# Designing a minibinder for a Caenorhabditis F-box associated protein

The target is an F-box associated domain-containing protein from Caenorhabditis, possibly a single domain of it.

Target sequence: MGCIFNGTLQCSDWIVAENFRWFDAEQFQDLHCQLIRLQKTHVTSRHVEALIIKWRNSEEQLGKGVKNIKFFDVQVHGGVQNFDFLGVGAQPKGSVQRPNEFNVFNNDYDFTNAFDIIHPDGTLASLKVVEGLDRVLFVVWNR

Starting binder, 65 residues: SIILKMLYPILKKIAKEHAKVTDAVEESGEETEEQRKRIAELEKLIRPLASILAANGIGIELPNN

The site centres on the target's Trp14–Ala17 strand and nearby loops, which the binder meets with two helices and a short strand. All structures and binding outcomes here come from computation, with nothing measured. Each variant makes replacements in the binder's parent sequence, the best design so far.

## A19R+G59F

Ala19 in helix 1 rests against target Asn19, while loop residue Gly59 grazes target Ser12 and Trp14. Would this variant bind more weakly or more strongly?

Prediction: Much more weakly. No reliable binding pose emerges, perhaps because the larger side chains lack room. The parent sequence stays.

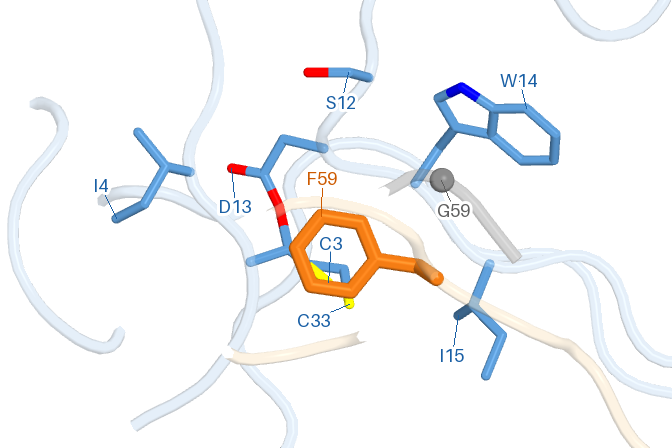
G59F overlaid on the parent pose near target Ser12 and Trp14, with the old residue gray, the new orange and the target blue. The close-ups each come from a single predicted structure, whose polar contacts are dashed; the description keeps to bonds found in a majority of the models.

## R47I+I60Y

Arg47 in helix 2 lies against target Trp22 and hydrogen-bonds to its backbone. Strand residue Ile60 pairs with the backbone of target Trp14 and Val16 and touches Ile15. Would this be a step backward?

Prediction: Yes, binding worsens. Tyr60 keeps those contacts, but Ile47 hardly reaches target Trp22, and binder Asn64 loses its hydrogen bond to target Glu18. Reduced packing or tyrosine's bulk may be responsible. Neither replacement is kept.

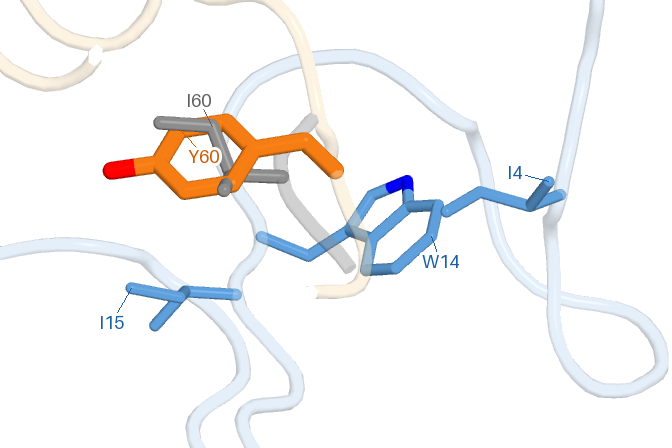
I60Y beside target Ile4, Trp14 and Ile15.

## P48V+G59P+P63K

Pro48 in helix 2 has no lasting target contact. In the loops, Gly59 brushes target Ser12 and Trp14, and Pro63 brushes target Glu18 and Asn19. Does this variant bind better or worse?

Prediction: Better. Pro59 settles against target Trp14 and Lys63 against Glu18, while Val48 stays free. Binder Glu26 gains a salt bridge to target Arg21, although binder Glu61 and Asn64 lose some contacts. Proline may stiffen the approach to the strand. All three replacements carry forward.

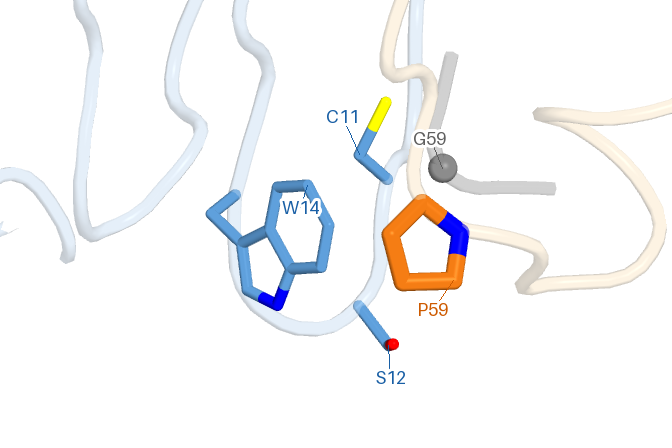
G59P beside target Cys11, Ser12 and Trp14.

## D23E+A50G

Asp23 in helix 1 forms salt bridges with target Arg21 and Lys40, and Ala50 in helix 2 touches target Trp22. What happens to the interaction?

Prediction: It loosens greatly. Glu23 bridges only to target Lys40, and Gly50 leaves Trp22, merely grazing target Phe5. The longer acid may fit poorly, while glycine removes a packing methyl and can destabilize helices. Both are dropped.

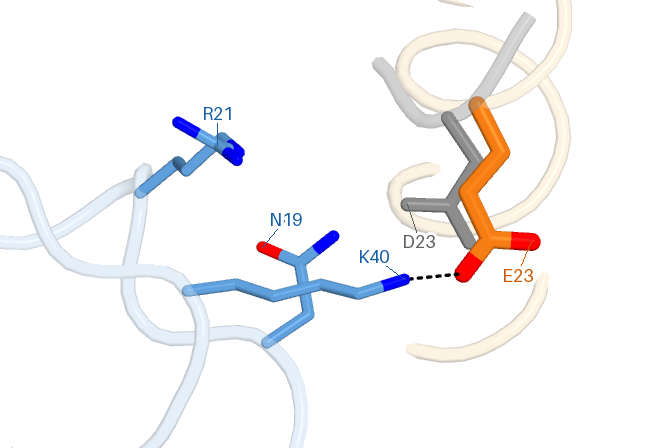
D23E beside target Asn19, Arg21 and Lys40.

## L62I+N65R

Strand residue Leu62 pairs with the backbone of target Val16 and Glu18 and nestles against Ala17 and Trp22. Terminal Asn65 skims target Glu18. Is this a stronger or weaker candidate?

Prediction: Weaker, it seems. Ile62 keeps the same partners and Arg65 has no stable one, while binder Ala54 and Pro59 gain contacts with target Cys11 and Asp13, respectively. These contacts do not readily explain the decline. The parent sequence stands.

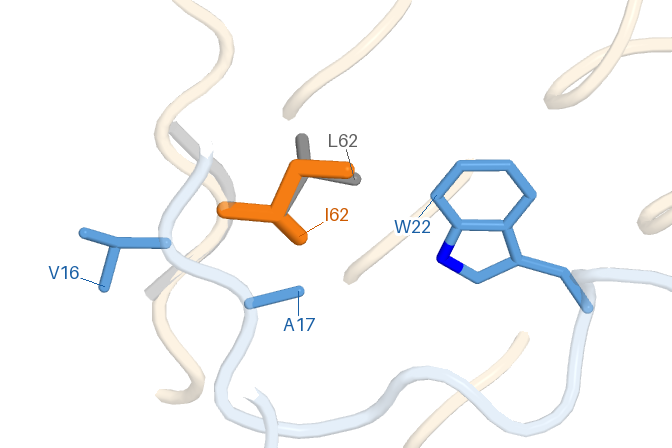
L62I beside target Val16, Ala17 and Trp22.

## D23N+A50N+I60V

Asp23 bridges target Arg21 and Lys40, Ala50 meets target Trp22, and Ile60 lies along the target strand at Ile15. Is this change favourable?

Prediction: No, highly unfavourable. The binder cannot be placed with confidence. Losing a charge and pushing a polar amide toward the tryptophan are both plausible causes. None is kept.

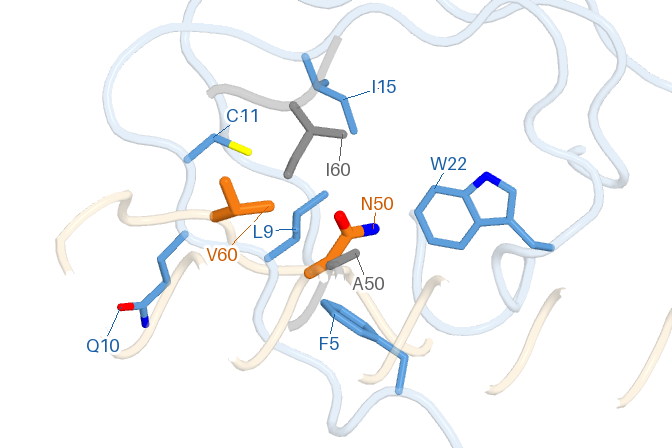
I60V+A50N overlaid on the parent pose near target Phe5, Ile15 and Trp22.

## E43D+S51A

In helix 2, Glu43 touches target Trp22 and Ser51 touches target Phe5. Would binding be weaker or stronger?

Prediction: Stronger, most likely. Both new residues keep those partners. Binder Asp23 gains a hydrogen bond to target Asn19, while binder Glu26 loses its salt bridge. Alanine may better suit both the helix and the nonpolar ring, though its effect is not isolated. Both join the parent sequence.

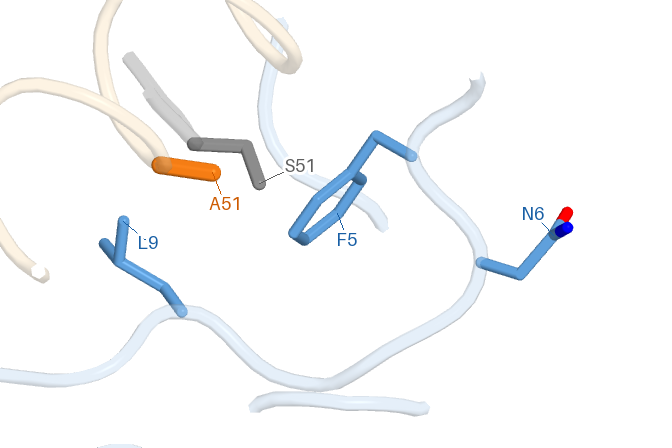
S51A beside target Phe5, Asn6 and Leu9.

## D23Y+A54L+I58M

Asp23 engages target Asn19, Arg21 and Lys40. Ala54 in helix 2 skims target Leu9, Gln10 and Cys11, and loop residue Ile58 grazes target Ser12. Would this set the binder back?

Prediction: Yes, binding worsens sharply. Leu54 reaches target Cys33, but Tyr23 and Met58 have no persistent partners. Losing the aspartate's polar network probably contributes. All three are discarded.

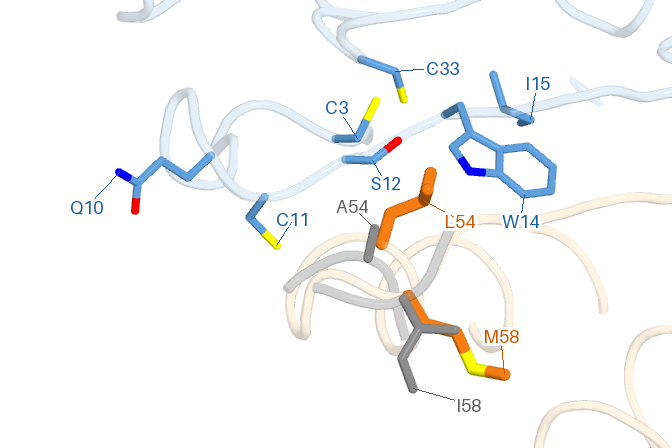
A54L+I58M near target Cys11, Ser12 and Cys33.

## R47P+L53V

Arg47 contacts target Trp22 through packing and a hydrogen bond, while Leu53, also in helix 2, has no regular target partner. Is binding better or worse?

Prediction: Better. Pro47 lies against target Trp22 without the hydrogen bond, and Val53 stays free. Binder Thr22 gains a hydrogen bond to target Arg21 and Ala54 meets target Cys11, while binder Asp43 leaves Trp22. Proline's compact ring may complement the aromatic surface. Both carry forward.

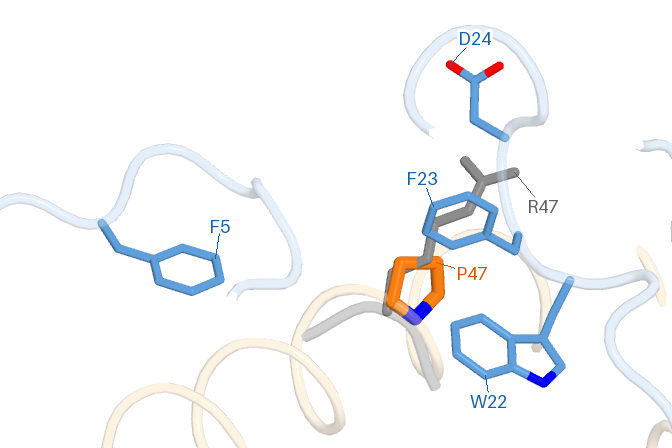
R47P beside target Phe5, Trp22 and Phe23.

## H18L+T22D+E61F

In helix 1, His18 rests on target Arg21 and Trp22, and Thr22 hydrogen-bonds to target Asn19 and Arg21. Strand residue Glu61 touches target Trp14. How does the interaction respond?

Prediction: It loosens drastically, leaving no dependable pose. Disruption around target Arg21 is a possible cause, but no single replacement can be blamed. The parent sequence stays.

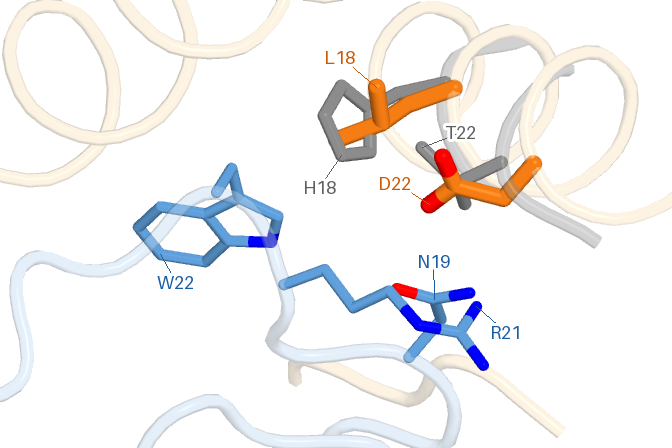
T22D+H18L overlaid on the parent pose near target Asn19, Arg21 and Trp22.

## A19L+I60V

Ala19 touches target Asn19, while Ile60 pairs with target Trp14 and Val16 and contacts Ile15. Does this make a stronger or weaker candidate?

Prediction: Far weaker, it seems. Leu19 still touches target Asn19, but binder Thr22 and Asp23 lose their hydrogen bonds to it as His18 gains one. Val60 loses its backbone bond to target Trp14. Leucine may displace helix 1, and valine may seat the strand less well. Neither is kept.

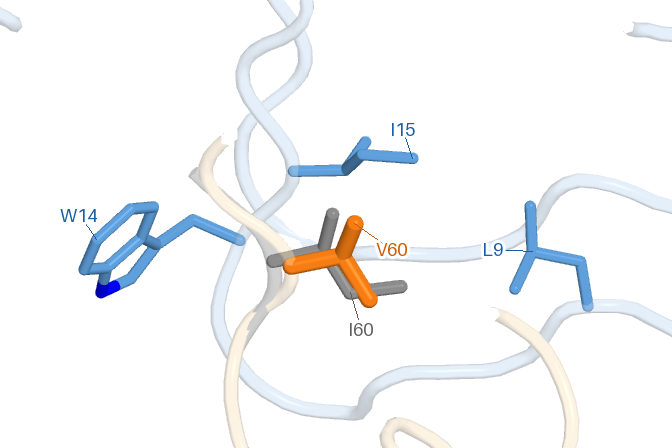
I60V beside target Leu9, Trp14 and Ile15.

## A51I+P59F

Ala51 sits against target Phe5, and Pro59 against target Asp13 and Trp14. Do these replacements favour binding?

Prediction: No, they are unfavourable. Ile51 additionally reaches target Gly7, Thr8 and Leu9, and binder Ile58 gains backbone bonds to target Asp13 and Trp14. However, Phe59 retains only Trp14, and binder Ala54 leaves target Cys11. The contacts alone do not explain the result, though lost loop rigidity might. Both are dropped.

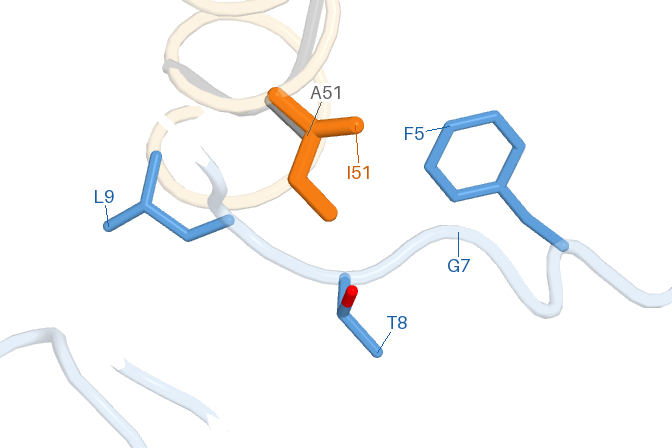
A51I beside target Phe5, Gly7, Thr8 and Leu9.

## I52V+L62D

Ile52 in helix 2 touches target Phe5. Leu62 pairs with target Val16 and Glu18 and covers Ala17 and Trp22. Would this variant bind more weakly or more strongly?

Prediction: Much more weakly. Val52 loses its contact, Asp62 keeps only target Val16 and Ala17, and binder Lys63 leaves target Glu18. A charge probably fits this nonpolar patch poorly. The parent sequence stands.

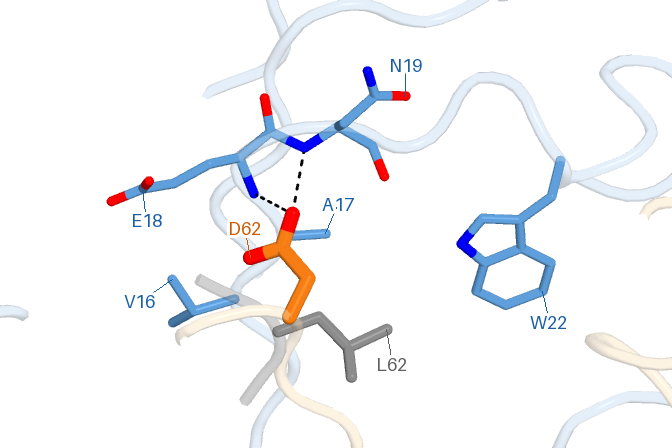
L62D beside target Ala17, Glu18 and Trp22.

## A55P+E61D

Ala55 in helix 2 grazes target Gln10, and Glu61 lies against target Trp14. Is this a step backward?

Prediction: Yes, a large one, with no reliable pose. Proline may distort this part of the helix, and aspartate is shorter than glutamate and generally less suited to strands. Neither carries forward.

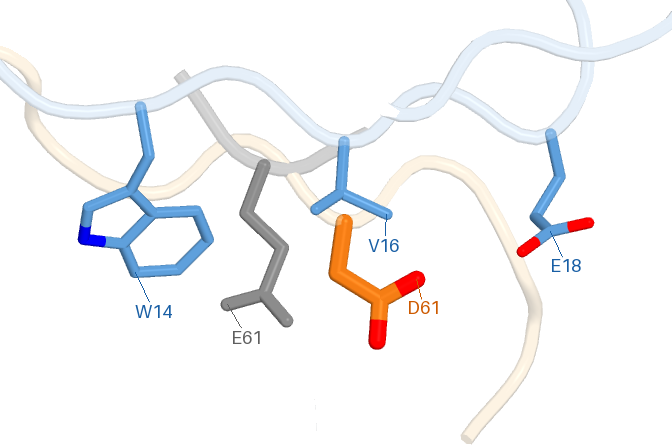
E61D beside target Trp14, Val16 and Glu18.

## E26F+A51S+L62M

Glu26 in helix 1 skims target Arg21, Ala51 touches target Phe5, and Leu62 rests on target Ala17 and Trp22. Does this variant bind better or worse?

Prediction: Far worse. All three positions keep their partners, so the contacts offer no explanation. Returning a polar serine to the phenylalanine ring may contribute. None is kept.

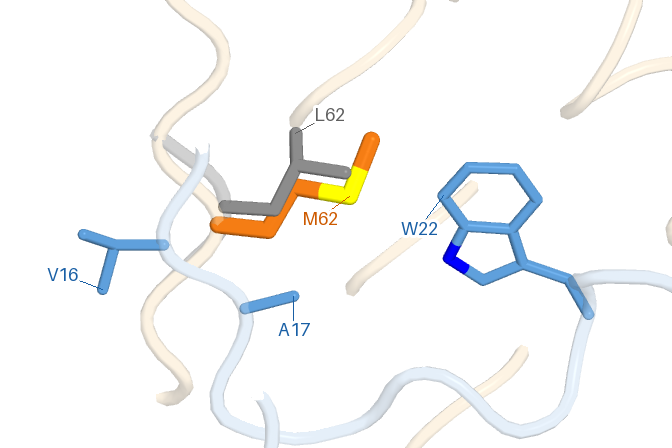
L62M beside target Val16, Ala17 and Trp22.

## A54F+E61R

Ala54 meets target Cys11, and Glu61 meets target Trp14. What does this pair do to the interaction?

Prediction: It loosens it greatly. Arg61 still touches Trp14, while Phe54 trades target Cys11 for Ile15 and Cys33. The large ring may keep helix 2 from sitting close. The parent sequence stays.

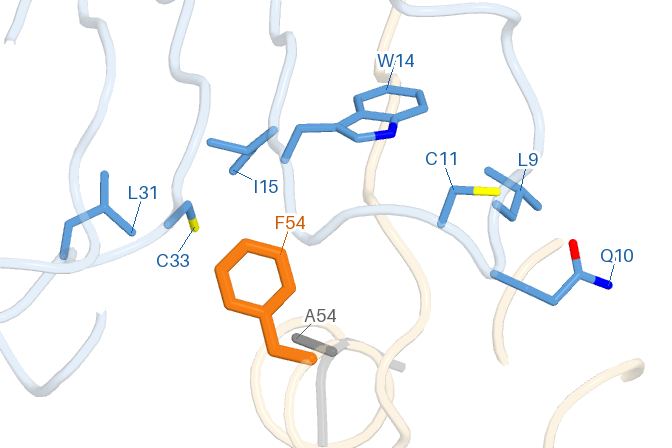
A54F near target Cys11, Ile15 and Cys33.

## What this target wants from a binder

The best design combines E43D+R47P+P48V+S51A+L53V+G59P+P63K. It has a confidently modelled interface and is predicted to bind far better than the start.

Final sequence: SIILKMLYPILKKIAKEHAKVTDAVEESGEETEEQRKRIAELDKLIPVLAAIVAANGIPIELKNN

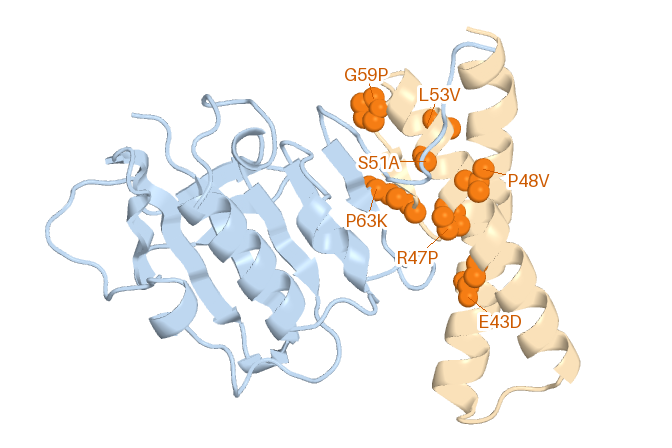
The final complex, with the target pale blue, the binder pale orange and side chains that differ from the start as orange spheres.

Every variant combines replacements, so preferences at single positions are inferences.

In helix 1, the predictions favour Thr22 and the short acid Asp23 for a polar network with target Asn19, Arg21 and Lys40, supported by binder His18 and a small Ala19.

In helix 2, they favour compact nonpolar surfaces. Binder Ile46, Pro47 and Ala50 cover target Trp22, binder Val48, Ala51 and Ile52 surround target Phe5, and Ala54 meets target Cys11.

Along the strand, they favour backbone pairing through binder Ile60 and Leu62, whose particular hydrophobic shapes seem to matter. A rigid Pro59 and the longer Glu61 and Lys63 add packing against target Trp14 and Glu18.

The predictions argue against extra bulk at binder positions 19, 51 and 54, phenylalanine at 59, proline at 55, a charge at 62, and replacing Asp23 or Ala50. Even conservative replacements at 60 and 62 accompany weaker predicted binding.